Client: Which surface of the target does the binder cover?

Consultant: A patch of helix, strand and loop near the C-terminus of a HAD family hydrolase from Alphaproteobacteria. All structures and outcomes here are model predictions, not experimental results.

Client: The target sequence is: MFTMFFDLDGTLIDPKVGITSSIQYALTEVGAEVPTADELEWCIGPPLHESFHLLLGEGGNVGHAMELYREKYTADGMYDAEPYDGIGEMFDALHRVDVTIHMATSKPHVFAQEIIEHFGIHAHIERLFGSELDGSMSDKTQLLQYALDETGADPARCVMVGDRRHDVFGAKNNDIPVIGALWGYGEEGELHMAEADMLAGHPEEIPEIAFELMGVSE

The starting minibinder, 91 residues long, is: HLSPEGREERRRRLREGRKRAVVVMKEARAVMRAADATDSPALQLYALAGLLEIWRNLKIFYVNSDEAALEESERLFREWREAVLGGVALA

Modelled complex:
């Protein structure tokens, strides 16, 4: 059995507009300085509470900012996103070889489920592994360990795809080969310095690279 | 638009290029670790600046399928490696 795990934000879906506008809404409501959407790109991927700690600084009410963020995000922000070009072709190629596809996201699973249904991606995904609203299971090492236990997948026959260092660390900590997605929100050199096994510049490259890593013949 | 033969040849070159890029990435990390092991902040900053330049060219190759950028990253890597390891030997 060959298995792939995909992150959602910055890998399958470009969530920038929805995430950054929801952060800007929260910062406006608490009277904090409001960066531009471009200045907030670093917030795409890491746990939200860590991002608000940095944005608000010492003494900021992170809990309240997160509540405001989630109001905006659930109202419309989660749908202000776009699937990346080429993911359809990528999924078609993976299905031709009968690769099992799961999602492994630090995003709360209830939001992730809504998003993949909205964009029709759910038809390609066998299992969605996401966090809980209280933040439990948001760590990629823990999440992928749980996913391997639930699926019985052999790590040597798995590949993780993600755009941030946490995806790389989570995969490597579980002995899963990992492809770094350069089209996402990783900072300059981030995926290289995290030691991703391979890098990809476009979603259509993923099947060929994954097949080499898993030992699949086309 | 490329012909079917042209598309297949380009895909082959890009596949080979990805293998070359992996070699550059792995070897550049090893050189950077050698610089980091010294007590020379000047050498460490020099090494880091060059590493980021090599990386920028590798990213252009990956994202734009720009084979010239891959060749430039390899040239930069060879020059940078020689300079950095020379500095390591003096530290």
């Amino acid at each position: 059995m060959f298995t792939m795990f995909f992150d959602l934000d910055g890998t399958l879906i470009d969530p920038k507009v929805g995430i950054t506008s929801s952060i800007q809404y929260a910062l406006t409501e608490v009277g904090a300085e409001v960066p531009t959407a471009d200045e907030l790109e670093w917030c795409i991927g890491p746990p939200l509470h860590e991002s608000f700690h940095l944005l608000l600084g010492e003494g900021g009410n992170v809990g309240h900012a997160m509540e405001l963020y989630r109001e905006k995000y659930t109202a419309d922000g989660m749908y202000d996103a776009e699937p990346y070009d080429g993911i359809g072709e990528m999924f078609d190629a993976l299905h031709r070889v009968d690769v099992t596809i799961h999602m492994a996201t630090s995003k709360p699973h209830v939001f992730a489920q809504e998003i993949i249904e909205h964009f029709g991606i759910h038809a390609h995904i066998e299992r969605l592994f996401g966090s809980e609203l209280d933040g439990s299971m948001s760590d990629k090492t823990q999440l992928l360990q749980y996913a391997l236990d639930e699926t019985g997948a052999d790590p040597a026959r798995c590949v993780m795809v993600g755009d941030r260092r946490h995806d790389v660390f989570g995969a490597k900590n579980n002995d899963i080969p990992v492809i770094g997605a350069l089209w996402g929100y990783g900072e300059e050199g981030e995926l290289h310095m995290a030691e991703a096994d391979m890098l990809a510049g476009h979603p259509e490259e993923i099947p060929e690279i994954a097949f080499e890593l898993m030992g699949v013949s086309e | 638009h490329l012909s079917p033969e042209g598309r297949e040849e380009r895909r082959r070159r890009l596949r080979e290029g990805r293998k070359r890029a992996v070699v550059v990435m792995k070897e550049a990390r090893a050189v950077m670790r050698a610089a980091d092991a010294t007590d020379s902040p000047a050498l460490q900053l020099y090494a880091l600046a060059g590493l980021l330049e090599i990386w920028r060219n590798l990213k252009i190759f990956y994202v734009n399928s720009d084979e010239a950028a891959l060749e430039e990253s390899e040239r930069l890597f060879r020059e940078w490696r020689e300079a950095v390891l020379g500095g390591v030997a003096l530290a």

In the first step, binder R18, on helix 1, forms a salt bridge with target E208 and rests against I209. With R18K, does the binder become less sticky?

Consultant: Yes, it is predicted to be less sticky, so the start remains the running best. No reliable bound arrangement emerges. Lysine keeps the charge, so arginine's reach or broad guanidinium group may matter.

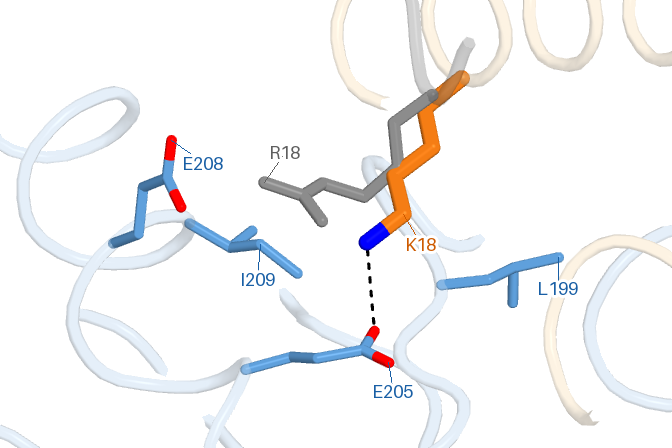
R18K with target L199, E205, E208 and I209, showing the old side chain in gray, the new in orange and target residues in blue. Only one of the repeated predictions is pictured each time, with dashes for its possible hydrogen bonds; a bond that most other predictions lack is treated as absent in the text.

Client: Binder M25, also on helix 1, lies against target H192 and L199. Might M25Y be expected to bind more poorly?

Consultant: Yes, poorer binding is expected, and methionine stays. The variant's placement is uncertain, but a rigid ring may not fit where a flexible chain does.

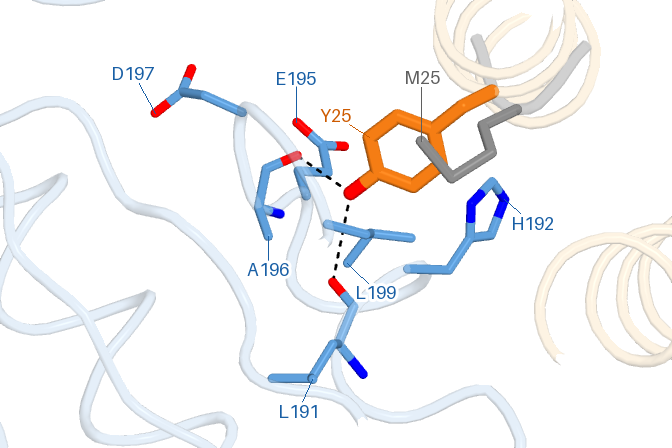
M25Y with target residues including H192, E195 and L199.

Client: On helix 2, binder W55 touches target L182, E188, G189, H192 and L199. Is W55R predicted to strengthen or weaken binding?

Consultant: It is predicted to weaken it, so the edit is dropped. The new contacts cannot be trusted, though a charged chain is plausibly a poor substitute for an aromatic face here.

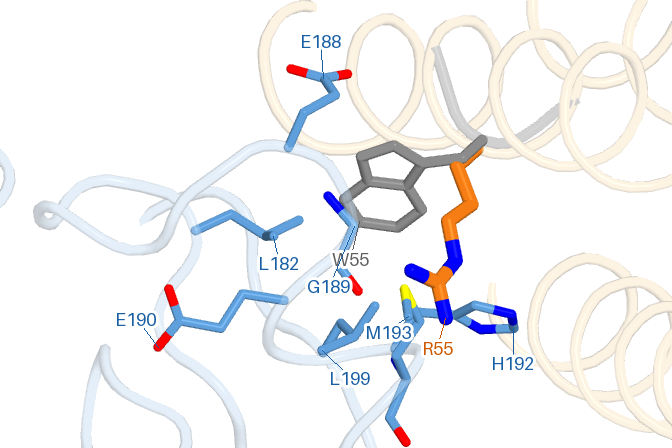
W55R laid onto the earlier design's pose, with target residues including L182, E188, H192 and L199.

Client: Next door, binder R56 leans on target E188. Is binding lower or higher after R56K?

Consultant: Neither; predicted binding is essentially the same, and R56 stays. The lysine only grazes E188, while binder K59 gains a salt bridge to it, perhaps compensating. Binder R29 also stops packing against target H192.

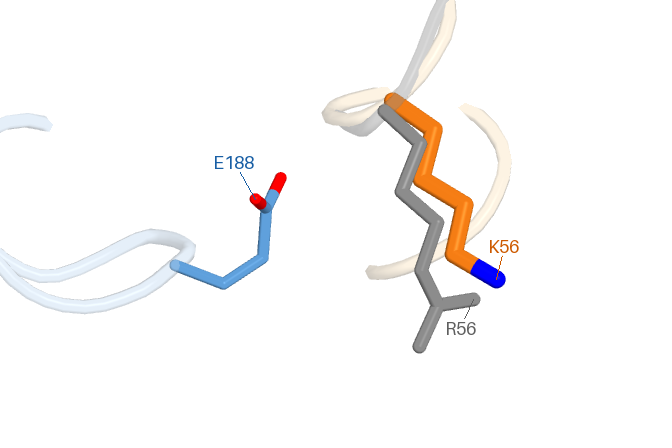
R56K with target E188.

Client: Back at binder R18, with its contacts to target E208 and I209, is R18L likely to strengthen binding?

Consultant: No, it is expected to weaken it, and is set aside without a dependable bound structure. Leucine cannot form a salt bridge. Taken with lysine, this suggests that both arginine's charge and its shape count.

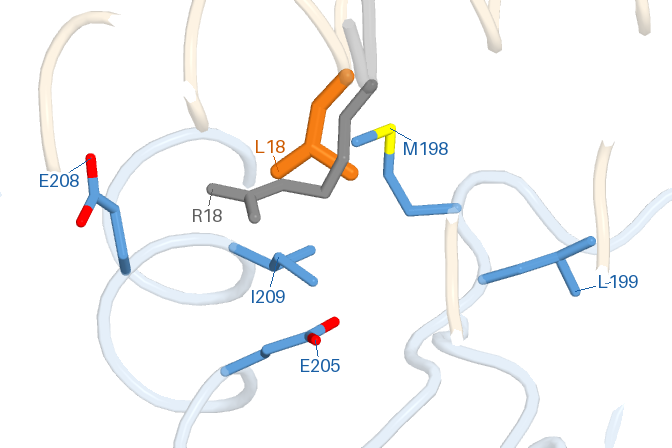
R18L with target M198, L199, E205, E208 and I209.

Client: Binder W55 spreads from target L182 and L199 across to E188, G189 and H192. Does W55F make the binder less sticky?

Consultant: No, it is predicted to be far stickier and becomes the running best. Phenylalanine sits against target G189, H192 and M193. Binder R29 gives up packing against H192 but gains packing and a backbone hydrogen bond with M193, plus a salt bridge to target E195. The smaller ring may let both helices settle more comfortably.

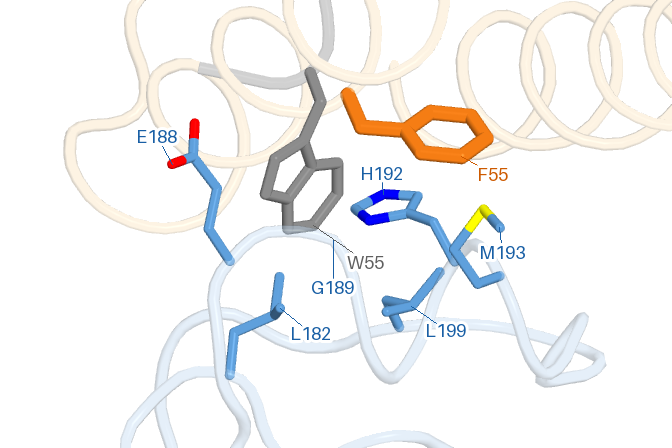
W55F with target L182, E188, G189, H192, M193 and L199.

Client: With F55 carried forward, binder K59 on helix 2 touches target L182. Might K59S bind more poorly?

Consultant: No, better binding is expected, making W55F/K59S the running best. Serine only brushes target L182 and H192, so the contacts do not explain the gain. Removing a long, charged chain from beside a leucine may help.

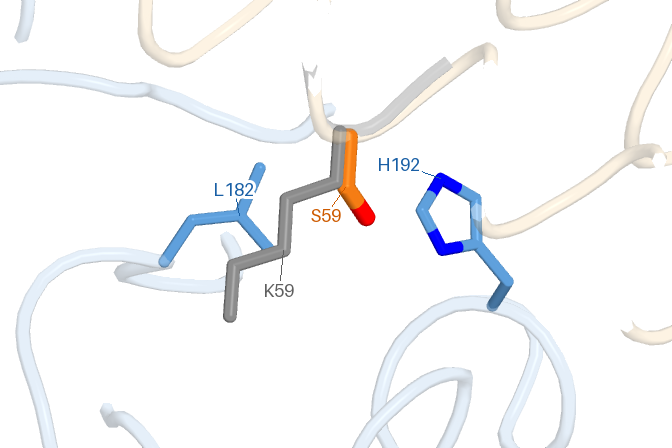
K59S with target L182 and H192.

Client: Further along helix 2, binder V63 contacts target L182, and its backbone hydrogen-bonds to H202. Is V63R predicted to strengthen or weaken binding?

Consultant: It is predicted to weaken it greatly, so valine stays. The hydrogen bond survives, but the L182 contact goes, as do the contacts of binder M25 and R33 with target E195. A compact nonpolar group probably suits that leucine better.

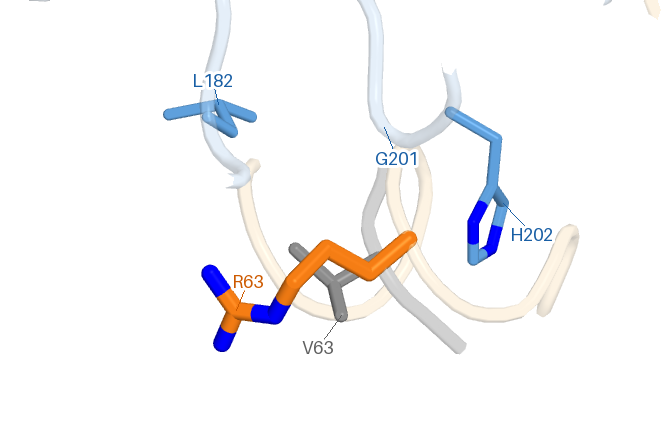
V63R with target L182, G201 and H202.

Client: Binder Y62, its neighbor, lies against target L182 and L199. Is binding lower or higher after Y62M?

Consultant: Much lower in the prediction, and tyrosine is retained. The variant has no convincing placement. Methionine is hydrophobic too, but may lack the broad, rigid face to cover both leucines.

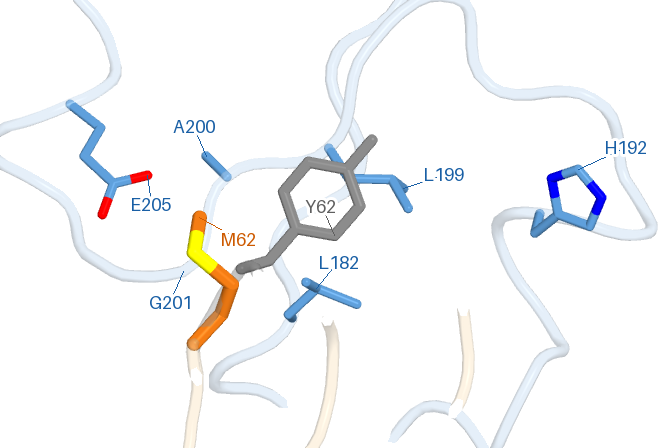
Y62M with target residues including L182, H192 and L199.

Client: Binder F55 now meets target G189, H192 and M193. Is F55S likely to strengthen binding?

Consultant: No, modelled binding weakens, and F55 stays. Serine touches H192 and makes a backbone hydrogen bond to it, but loses G189 and M193. Binder M25 and R33 lose target E195, and binder R29 loses its hydrogen bond to M193. Of the four residues seen here, a medium-sized aromatic seems to fill the space best.

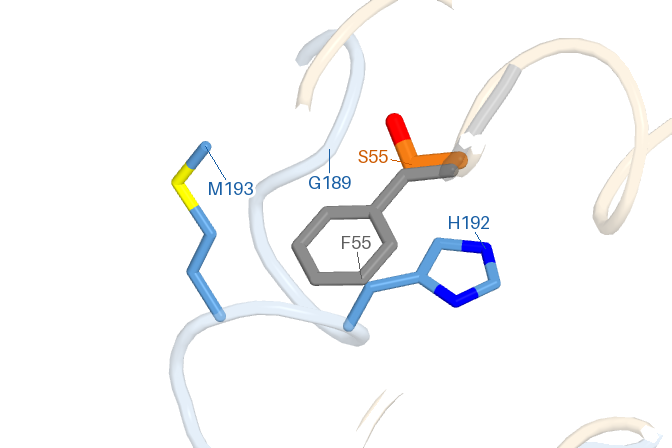
F55S with target G189, H192 and M193.

Client: Binder L58, on helix 2, rests on target H192. With L58Y, does the binder become less sticky?

Consultant: Yes, it is predicted to be far less sticky, so leucine remains. Tyrosine scarcely meets H192, while binder M25 loses target E195 and binder R29 loses target M193. The extra bulk may disturb how helix 1 sits.

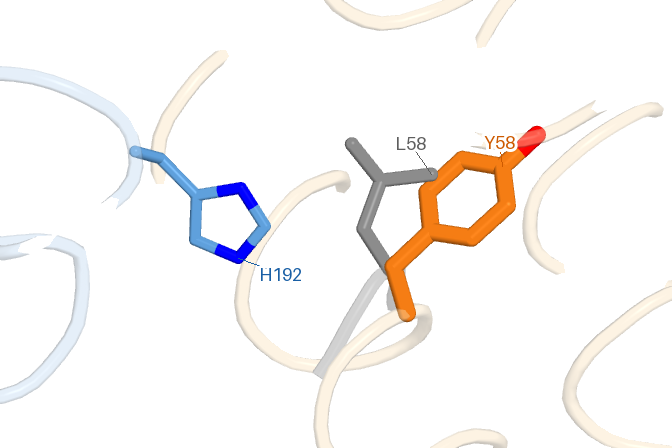
L58Y with target H192.

Client: Binder R56 still lies against target E188. Might R56E be expected to bind more poorly?

Consultant: No, similar binding is expected, and the running best is unchanged. The edit brings two negative charges close together, so this tolerance, like that for lysine, suggests position 56 contributes little.

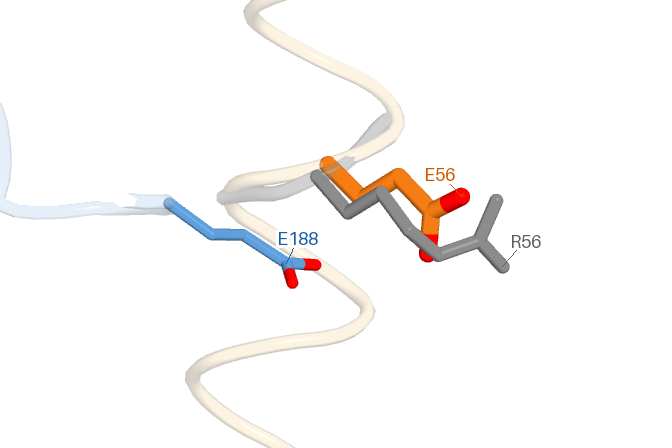
R56E with target E188.

Client: On helix 1, binder R33 forms a salt bridge with target E195. Is R33H predicted to strengthen or weaken binding?

Consultant: It is predicted to weaken it sharply, so R33 stays. Histidine makes no lasting target contact, and binder M25 also loses E195. The missing bridge may contribute in this design, though histidine itself could be the problem.

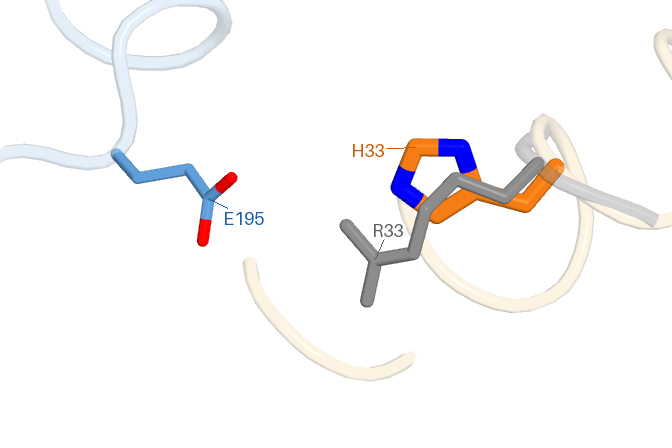
R33H with target E195.

Client: A turn away, binder R29 touches target M193 and E195, hydrogen-bonding to the former's backbone and pairing with the latter's charge. Is binding lower or higher after R29N?

Consultant: Predicted binding is higher, and R29N joins the running best. Asparagine hydrogen-bonds to the backbone of target H192 and to E195, which it also lies against. A short, neutral amide may fit well enough to outweigh the lost salt bridge.

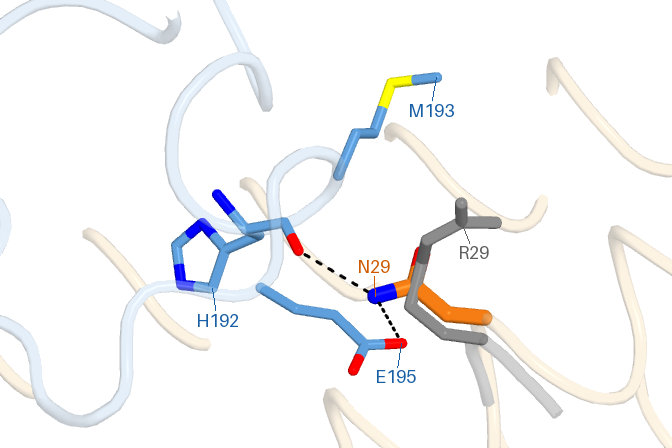
R29N with target H192, M193 and E195.

Client: In this step, binder R33 starts out paired with target E195 again. Is R33V likely to strengthen binding?

Consultant: No, it is predicted to be about neutral and is not kept. Valine has no stable target contact, and binder N29 stops packing against E195 while binder K26 starts. The bridge therefore looks dispensable here. Both the replacement and residue 29 differ from the histidine step, so either could explain the contrast.

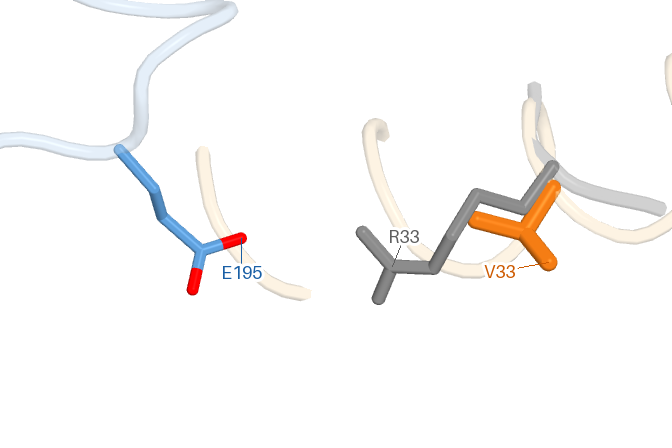
R33V with target E195.

Client: Which design is best overall?

Consultant: R29N/W55F/K59S, with a confidently modelled interface and far better predicted binding than the start. Its sequence is: HLSPEGREERRRRLREGRKRAVVVMKEANAVMRAADATDSPALQLYALAGLLEIFRNLSIFYVNSDEAALEESERLFREWREAVLGGVALA

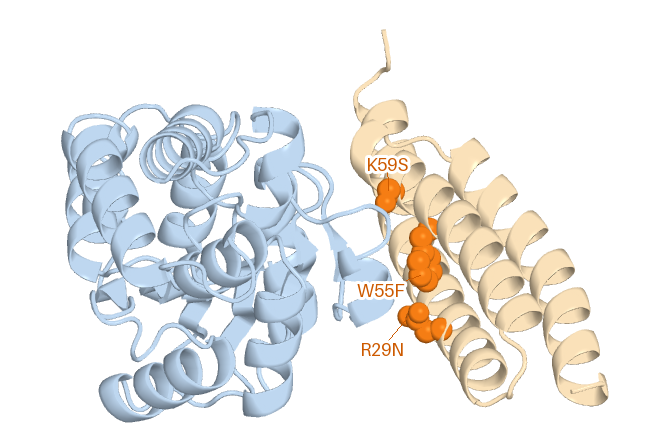
The whole final complex, with the target pale blue, the binder pale orange and the R29N/W55F/K59S side chains as orange spheres.

Client: What does this target want from a binder?

Consultant: On helix 2, the predictions favor closely fitted hydrophobic groups: phenylalanine at 55 against target G189, H192 and M193, leucine at 58 on H192, tyrosine at 62 across L182 and L199, and valine at 63 on L182. Serine is preferred to lysine at 59, while 56 tolerates either charge.

On helix 1, they favor arginine at 18 for target E208, flexible methionine at 25 beside H192, and asparagine at 29 for hydrogen bonds to H192 and E195. Alongside N29, position 33 accepts arginine or valine.

They argue against lysine or leucine at 18, tyrosine at 25 or 58, arginine at 55 or 63, removing the ring at 55 or 62, and histidine at 33, at least alongside R29.